Redesigning a nanobody against the RelE toxin: residue swaps and their predicted effects at the interface

The target is the addiction module toxin RelE from Alphaproteobacteria, possibly one domain of the full protein. RelE toxins are known for cutting messenger RNA at the ribosome. The chain modelled here is: MKIVRTRRYLKDLKRIRATEAKVAALHASIVANPAAGDVVIGLKGVRKIRFPLGNKGKSGGGRAVYLLMIGDDVAVMLKAYAKNEQADLSADDCKAIFSAIKEMTDD

The binder is a nanobody, a single antibody domain of 121 residues, numbered straight along the chain rather than by an antibody scheme. The starting parent sequence is: QVQLQESGGGLVQAGGSLRLSCAASRSLKAKVDMNWYRQPPGMQRELVATITGSGSTNYADSVKGRFTISRDRARNTVYLQMNSLKPEDTGVYYCNARFRILDLLDKIQYWGQGTQVTVSS

This is the structural model for those sequences.
């Protein structure tokens, strides 16, 4: 299983101030269980997973959105956000993710 | 883990033909360019042929008109038909799968282990 990163994902991690340790733990959890994230309805192969950000209980948690490809051999990290900046994926987020998936898959 | 396995290499006389095969261990179900590279003795690995996810083909100038790349998606297999072989075509031939990915920092690609092609005079 490989974790591959988009430039958007890296910008998102910087914006929400995710530490290297938290990001590494997030990626390790996905490698250990690719299906751990919740399915995102309407985006085939896309999952959303919670991960801790710095201050527990104060800022809430982080969310990461990833695409499973190639029989779960690859997880493409598409987006990250903090719960306190948005409750869920916006319509514009879903449109952007859908377009990115079309560039990567035959579906 | 995806594995690519080349076959069909061997010894052939100049002017002869060989057909290389590259089988993927699973369906990739992704927009992927399939490539053949070769490494001549004592030289760097060089691109020989590409078939894109859309089916477009490209060839190195040294093999145009002699080599044909093709793809059987149902069998997860890519072929390289090599005609009018020359001693200069001698080398280890590698299959490569490269995913066309927008806005990624990391490459997604897989390599086969190679198959030897030897063209004698």
């Amino acid at each position: 299983m490989k974790i591959v990163r988009t430039r958007r994902y890296l910008k998102d991690l910087k914006r929400i101030r995710a530490t290297e340790a938290k990001v590494a733990a997030l990626h390790a959890s996905i490698v250990a269980n690719p299906a751990a994230g919740d399915v995102v309805i309407g985006l085939k192969g896309v999952r959303k997973i919670r991960f801790p950000l710095g201050n527990k209980g104060k800022s809430g948690g982080g969310r990461a959105v990833y695409l499973l490809m190639i029989g779960d051999d690859v997880a493409v990290m598409l987006k990250a956000y903090a719960k306190n900046e948005q409750a869920d994926l916006s319509a514009d987020d879903c449109k952007a993710i859908f377009s990115a998936i079309k560039e990567m898959t035959d579906d | 883990q995806v594995q690519l396995q080349e076959s069909g290499g061997g010894l052939v006389q100049a002017g002869g033909s060989l057909r290389l095969s590259c089988a993927a261990s699973r369906s990739l179900k992704a927009k992927v360019d399939m490539n053949w590279y070769r490494q001549p003795p004592g030289m760097q690995r060089e691109l020989v042929a590409t078939i894109t996810g859309s089916g477009s083909t490209n060839y190195a100038d040294s093999v145009k008109g002699r080599f044909t790349i093709s793809r059987d998606r149902a069998r997860n297999t890519v072929y390289l038909q090599m005609n009018s072989l020359k001693p200069e075509d001698t080398g280890v031939y590698y299959c490569n799968a490269r995913f066309r990915i927008l806005d990624l920092l990391d490459k997604i690609q897989y390599w086969g282990q190679g198959t030897q092609v030897t063209v004698s005079s």

The site combines two strand segments of the target, Lys2 to Arg5 and Met69 to Val76, with neighbouring Thr6, Arg7 and Leu10, and with Glu103, Met104 and Asp106 near the C-terminus. Nonpolar patches around Val4, Ile70 and Met104 therefore lie among charged residues of both signs. In the starting model, CDR3 does most of the work. The backbones of Asp103 and Leu105 pair with those of the target's Arg7 and Arg5, binder Asp106 forms a salt bridge with Arg5, and Tyr110 hydrogen-bonds to Asp73. Phe99, Ile101 and Ile108 cover nonpolar surface. In CDR1, Arg26 and Lys31 reach the Ile70 and Met104 regions. The structures are modelled, and every effect on binding reported here is a computed interface score, not a laboratory measurement.

The first variant, Leu105→Met + Asp106→Arg, is expected to reduce affinity, and the parent sequence stands. Leu105 packs on the target's Arg7 and Leu10, while Asp106 packs on Val4 and holds Arg5 through a salt bridge and a hydrogen bond to its backbone. The new pose is too uncertain to read contacts from, but arginine at 106 would probably repel the target's Arg5, since both are positive.

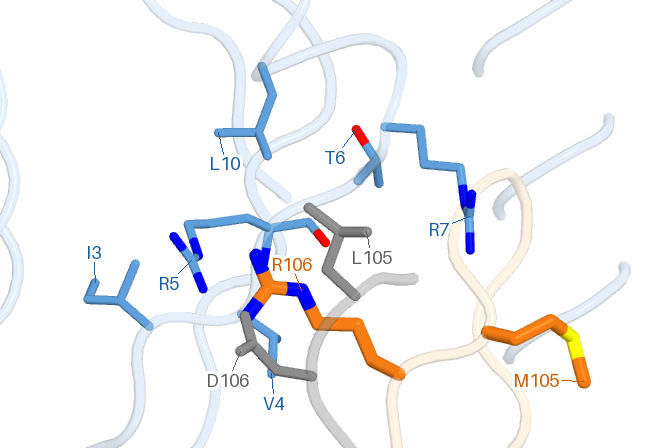
Leu105→Met + Asp106→Arg laid onto the earlier pose, with the old side chains gray, the new ones orange and target residues, including Arg5, Arg7 and Leu10, blue. Here and below, any dashes link polar atoms that lie close in one sampled model; only those that persist from model to model count as bonds in the text.

Next comes Arg26→Glu + Ala30→Asn + Lys31→Leu + Asp106→Glu. It scores below the parent sequence, which is kept. Arg26 packs on Ile70 and its side chain hydrogen-bonds to the backbone of Gly71; Lys31 does the same to the backbone of Lys102 and also packs on Met104 and Thr105. Ala30 makes only slight contact. No dependable pose emerges for the variant, though leucine at 31 cannot replace the lysine's side-chain hydrogen bond, a likely part of the loss.

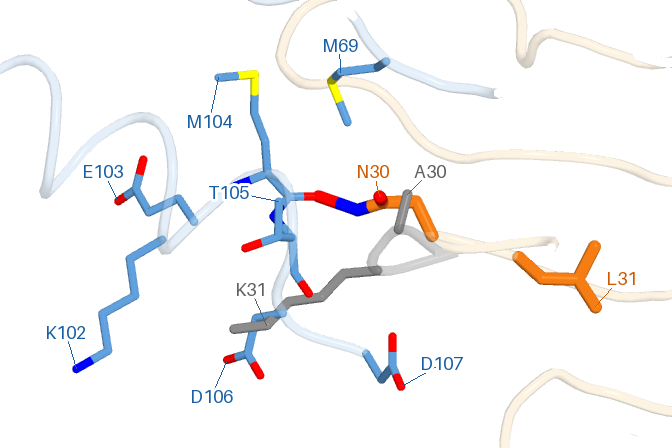
Ala30→Asn and Lys31→Leu beside the target's Lys102, Met104, Thr105 and Asp106.

Lys29→Pro + Phe99→Ser + Ile101→Leu + Gln109→Ala follows, and predicted binding is sharply reduced; none of the swaps is carried forward. Phe99 packs on Ile70 and Ile101 on Met104, whereas Lys29 and Gln109 sit at the margins, near Asp106 and Lys2 of the target. The modelled pose is unreliable, so the contacts cannot apportion blame. Placing small, polar serine where phenylalanine covered Ile70 is one plausible cause.

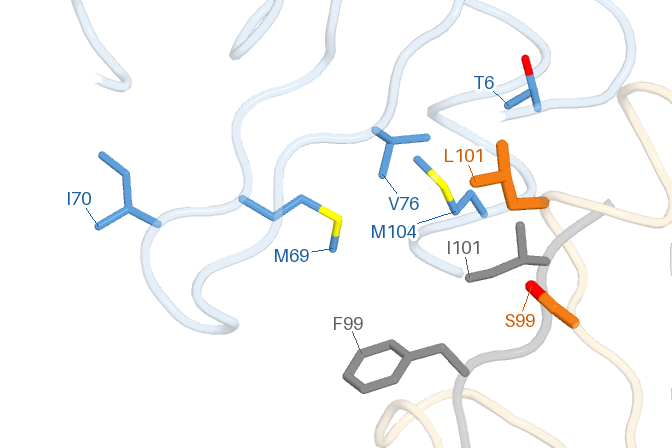
Ile101→Leu and Phe99→Ser near the target's Met69, Ile70 and Met104.

With Ala30→Ile + Arg100→Lys + Asp103→Ser + Asp106→Glu, predicted binding is essentially unchanged, and the parent sequence remains. Ile30 now packs on Met69 and Ile70. Ser103 keeps the backbone pairing with Arg7 but loses the packing, and residue 100 has no steady contact either way. Glu106 retains every contact of Asp106, including the salt bridge with Arg5, presumably because it carries the same negative charge.

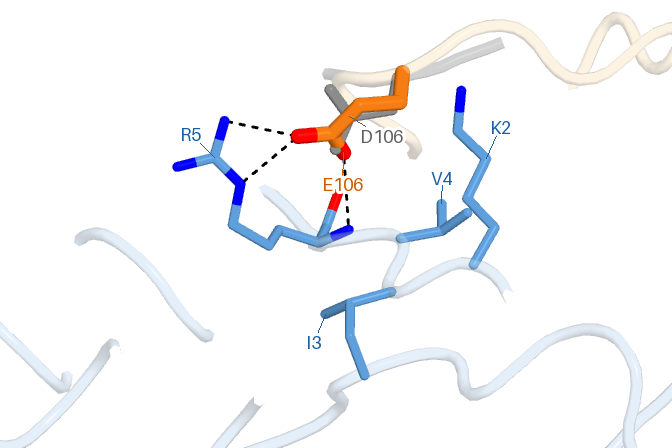
Asp106→Glu against the target's Lys2, Ile3, Val4 and Arg5.

The variant Ile101→Leu + Leu105→Ala is expected to enhance affinity and becomes the new parent sequence. Leu101 still packs on Met104. Ala105 keeps its backbone pairing with Arg5 but gives up the packing on Arg7 and Leu10. Elsewhere, Val2 now packs on Asp73, Arg26 on Gly71 and Phe99 on Met69. The smaller alanine may let the surrounding contacts settle better, although the two swaps were not tested separately.

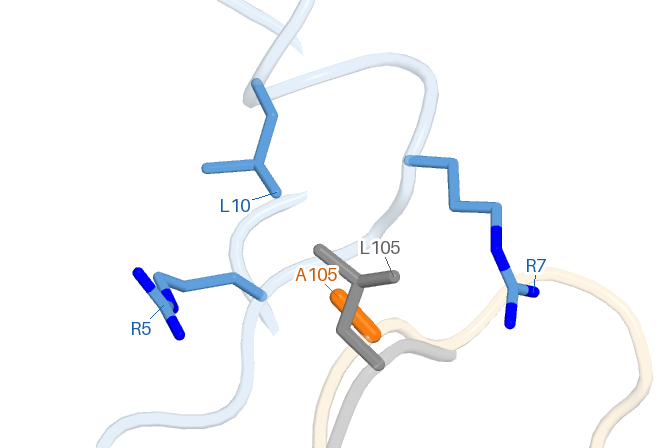
Leu105→Ala beside the target's Arg5, Arg7 and Leu10.

From this new parent, Ala30→Ser + Asp103→Thr leaves predicted binding about level, and neither swap is adopted. Ser30 hydrogen-bonds to the target's Asp106 through both backbone and side chain, and Thr103 adds a hydrogen bond to Glu103 while keeping its pairing with Arg7. Against these gains, Val2 and Arg26 lose their packing on Asp73 and Gly71, which may offset them.

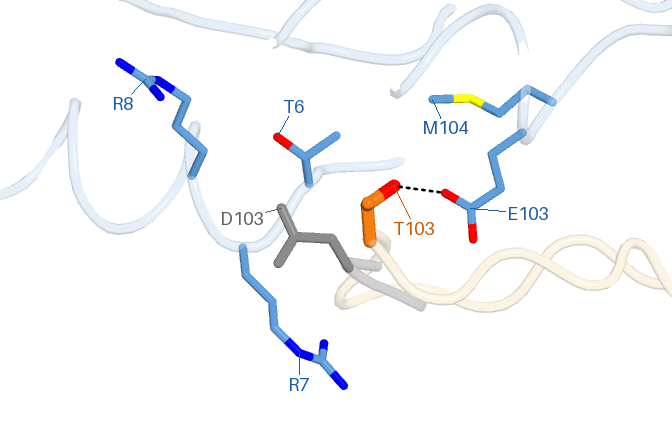
Asp103→Thr near the target's Arg7, Glu103 and Met104.

Lys29→Pro + Ala30→Ser + Leu102→Tyr + Asp103→Thr scores above the parent sequence and replaces it. Pro29 trades a backbone hydrogen bond with the target's Asp106 for packing on Ile70. Ser30 again bonds to Asp106, Tyr102 gains a backbone hydrogen bond to Arg7, and Leu101 adds packing on Glu103. As Ser30 and Thr103 alone made no difference just before, the benefit may come from Pro29, Tyr102 or the combination.

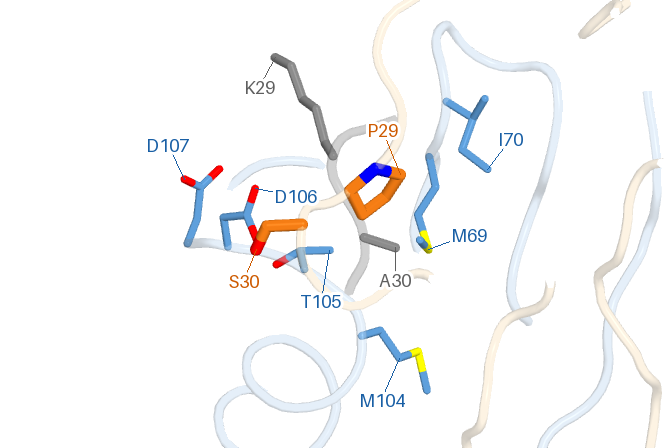
Lys29→Pro and Ala30→Ser beside the target's Met69, Ile70, Thr105 and Asp106.

Phe99→Arg + Leu101→Phe + Leu104→Ile + Ile108→Val falls far below the parent sequence, which is retained. These four side chains cover nonpolar surface: Phe99 on Met69 and Ile70, Leu101 on Met104, Leu104 on Val4, and Ile108 on Val4 and Val74. The model gives no trustworthy placement for the replacements. A charged arginine facing Met69 and Ile70 is a likely contributor, but not an isolated one.

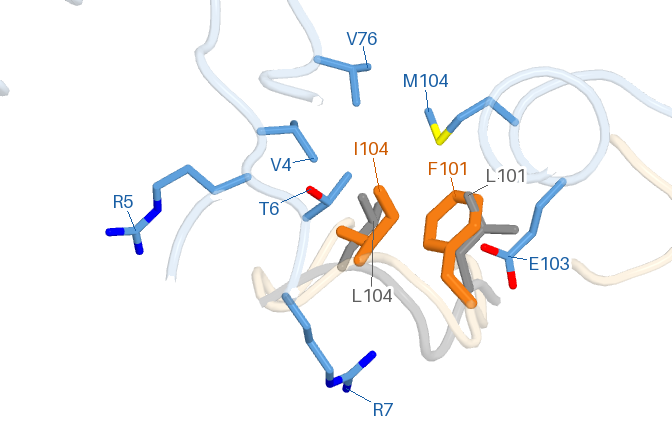
Leu104→Ile and Leu101→Phe near the target's Val4, Arg7, Val76 and Met104.

A single swap, Pro29→Leu, is expected to reduce affinity, so proline stays. Leu29 packs on Met69 and Thr105 instead of Ile70. Both side chains are nonpolar, so greasiness alone does not account for the drop; proline's stiffness may help hold CDR1 in place.

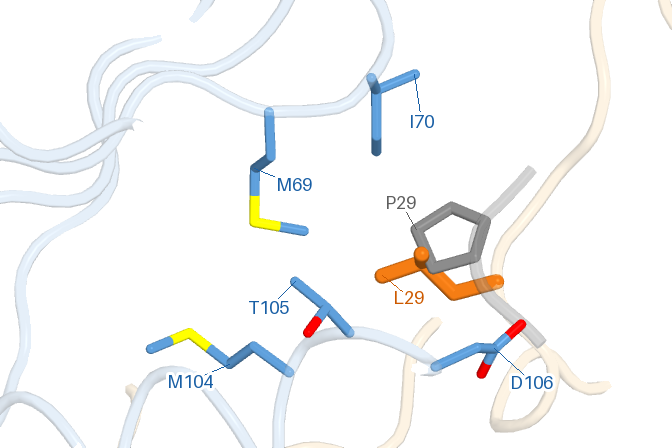
Pro29→Leu beside the target's Met69, Ile70 and Thr105.

Asp106→Thr, also tested alone, reduces predicted binding and is not kept. Asp106 packs on Val4 and Arg5, hydrogen-bonds to the backbone of Arg5 and forms a salt bridge with it; Thr106 merely grazes both residues. Lys31 now packs on the target's Asp106, which does not compensate. The simplest inference is that uncharged threonine cannot answer the positive charge of Arg5.

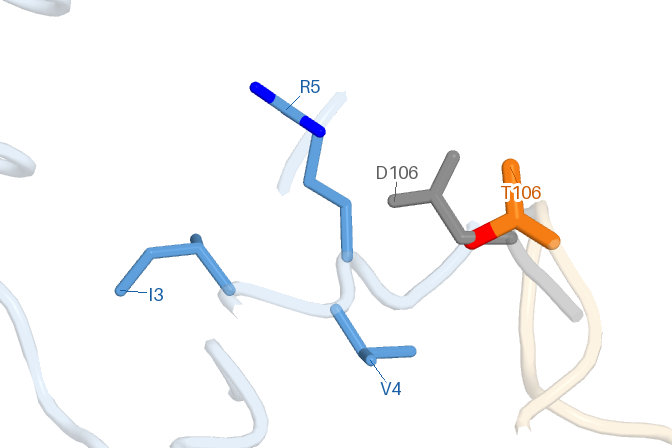
Asp106→Thr facing the target's Ile3, Val4 and Arg5.

For Ser30→Arg + Tyr102→Gln, predicted binding is about the same, and the parent sequence is unchanged. Arg30 exchanges the serine's hydrogen bonds for packing and a salt bridge with the target's Asp106, a reasonable trade given their opposite charges. Gln102 keeps the backbone hydrogen bond to Arg7 and adds one to Glu103.

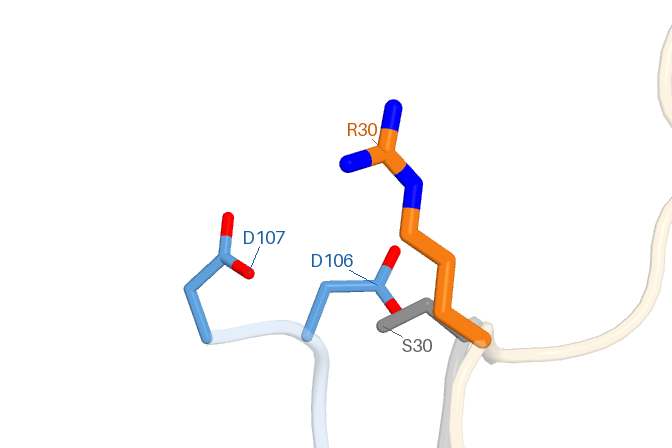
Ser30→Arg beside the target's Asp106 and Asp107.

Thr103→Arg + Tyr110→Leu cuts predicted binding heavily, and both swaps are dropped. Thr103 pairs with Arg7 through its backbone, while Tyr110 packs on Lys2 and Ile70 and hydrogen-bonds to Asp73. The variant's pose cannot be trusted in detail, but leucine has no hydroxyl with which to keep the Asp73 bond, a probable share of the cost.

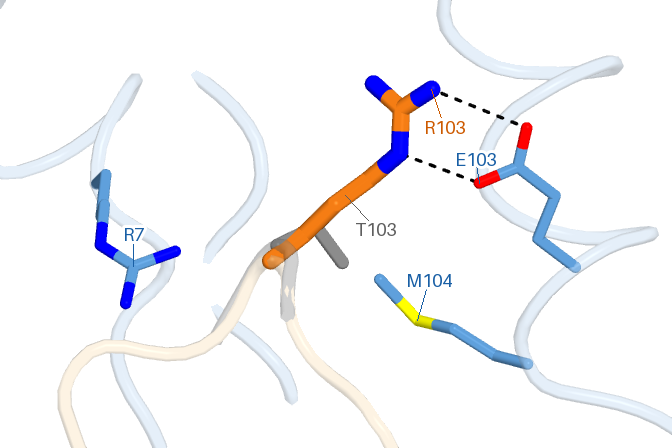
Thr103→Arg near the target's Arg7, Glu103 and Met104.

In CDR1 and CDR3 together, Arg26→Lys + Phe99→Gly is expected to reduce affinity, and the parent sequence stays. Lys26 keeps the side-chain hydrogen bond to the backbone of Gly71 but loses the packing on Ile70. Gly99 touches nothing steadily, leaving that position without a nonpolar side chain, which probably hurts. New packing by Leu28 on Ile70 and Lys31 on Met104 does not make up the difference.

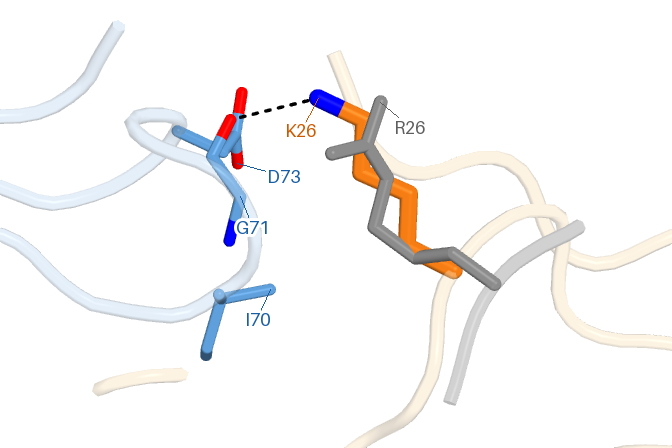
Arg26→Lys beside the target's Ile70, Gly71 and Asp73.

Thr103→Ser + Gln109→Pro scores below the parent sequence and goes no further. Ser103 retains the backbone pairing with Arg7 and even gains hydrogen bonds to Glu103, while Pro109 loses a marginal contact with Lys2. The contacts do not explain the drop; the rigid proline may disturb the loop.

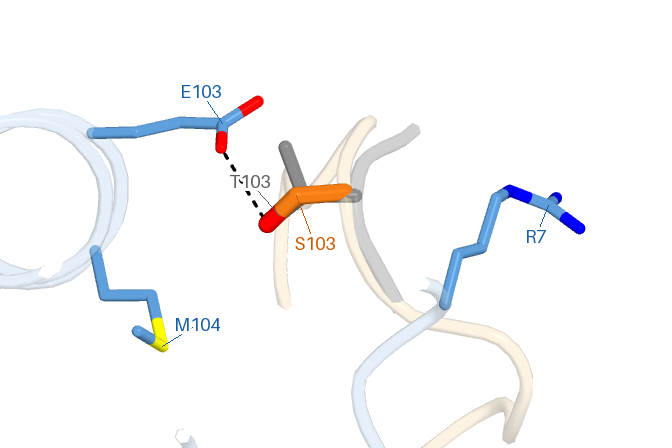
Thr103→Ser near the target's Arg7, Glu103 and Met104.

Ser30→Met + Leu104→Phe + Ile108→Val + Tyr110→Phe also lowers predicted binding, and the parent sequence is retained. Met30 gives up the hydrogen bonds to Asp106 and packs on Asp107. Phe104 shifts towards Val76 and Met104, losing its backbone bond to Arg7, and Val108 no longer reaches Val74. Phe110 lacks the tyrosine hydroxyl and loses the bond to Asp73, a likely cost even though Val2 and Arg26 gain polar contacts there.

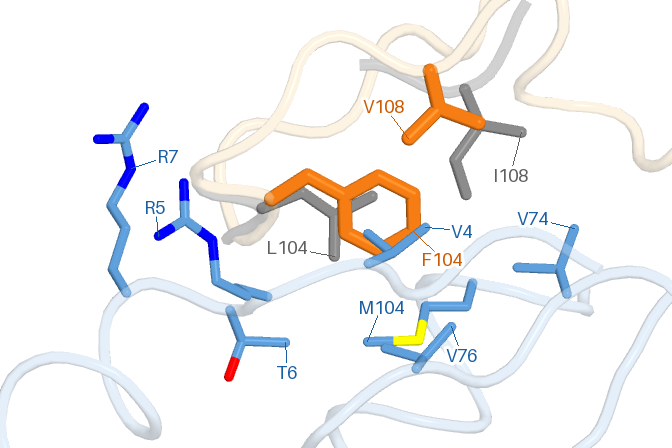
Leu104→Phe and Ile108→Val near the target's Val4, Arg7, Val74 and Val76.

Phe99→Leu, a lone swap, scores far above the parent sequence and takes its place. Yet Phe99 packs on Met69 and Ile70, whereas Leu99 makes only slight contact with Met104, and hydrogen bonds from Lys31 to Lys102 and from Leu104 to Arg7 disappear. The listed contacts do not explain so large a gain; perhaps the smaller nonpolar side chain relieves crowding.

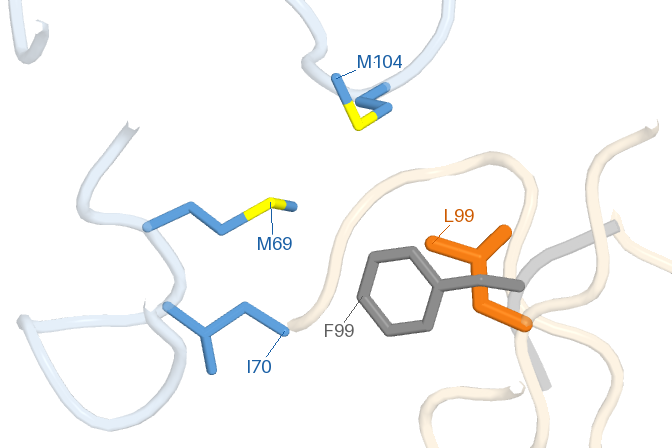
Phe99→Leu beside the target's Met69, Ile70 and Met104.

Leu99→Ser + Tyr102→Phe + Thr103→Ser + Gln109→Ala is predicted to bind far more weakly, and the parent sequence is kept. Residues 102 and 103 hold their hydrogen bonds to Arg7 and Glu103, and Ala109 stays as marginal as Gln109. Ser99 has no steady contact, and Ser30 and Lys31 each lose a hydrogen bond. Swapping nonpolar leucine for polar serine is a plausible cause, though not a separated one.

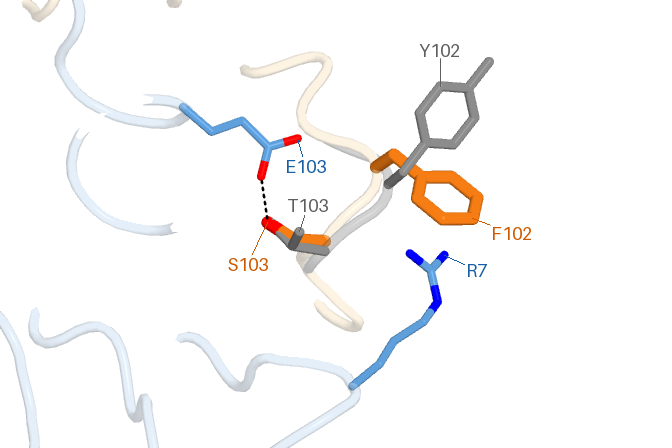
Thr103→Ser and Tyr102→Phe beside the target's Arg7 and Glu103.

The best design is therefore the parent sequence with Leu99, which scores far above the starting nanobody and has a confidently modelled interface. It differs from the start by Lys29→Pro + Ala30→Ser + Phe99→Leu + Ile101→Leu + Leu102→Tyr + Asp103→Thr + Leu105→Ala: QVQLQESGGGLVQAGGSLRLSCAASRSLPSKVDMNWYRQPPGMQRELVATITGSGSTNYADSVKGRFTISRDRARNTVYLQMNSLKPEDTGVYYCNARLRLYTLADKIQYWGQGTQVTVSS

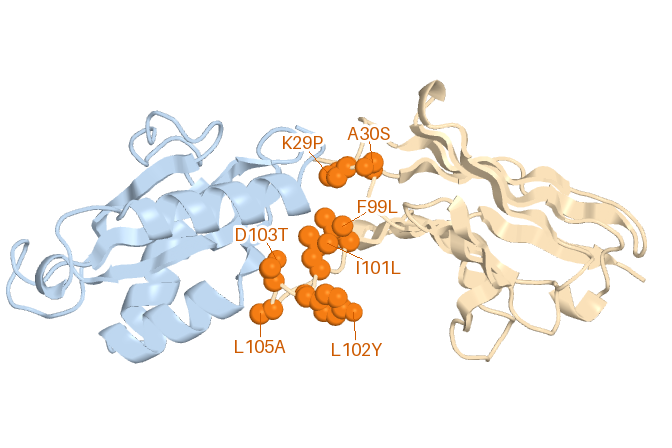
The whole final complex, with the target pale blue, the binder pale orange and the side chains that differ from the start shown as orange spheres.

Taken together, the predictions favor a CDR3 that pairs by backbone with the target's Arg5 and Arg7, using small alanine at 105 and threonine at 103. Position 106 needs a negative charge for Arg5: aspartate is the safe choice, glutamate keeps the contacts, and threonine alone is costly. Position 99 favors leucine; serine, glycine and arginine appear only in weaker variants, though always alongside other swaps. Leucine at 101 and 104 and isoleucine at 108 suit the nonpolar surface around Val4, Val74 and Met104, and tyrosine at 110 offers a hydroxyl to Asp73, but substitutes at these positions were tested only in combination. In CDR1, proline at 29 is preferred to leucine, while position 30 tolerates serine or arginine facing the target's Asp106. Arg26 and Lys31 are best left alone, on less certain evidence. The main things to avoid are losing the negative charge at 106 and placing polar or charged side chains at 99.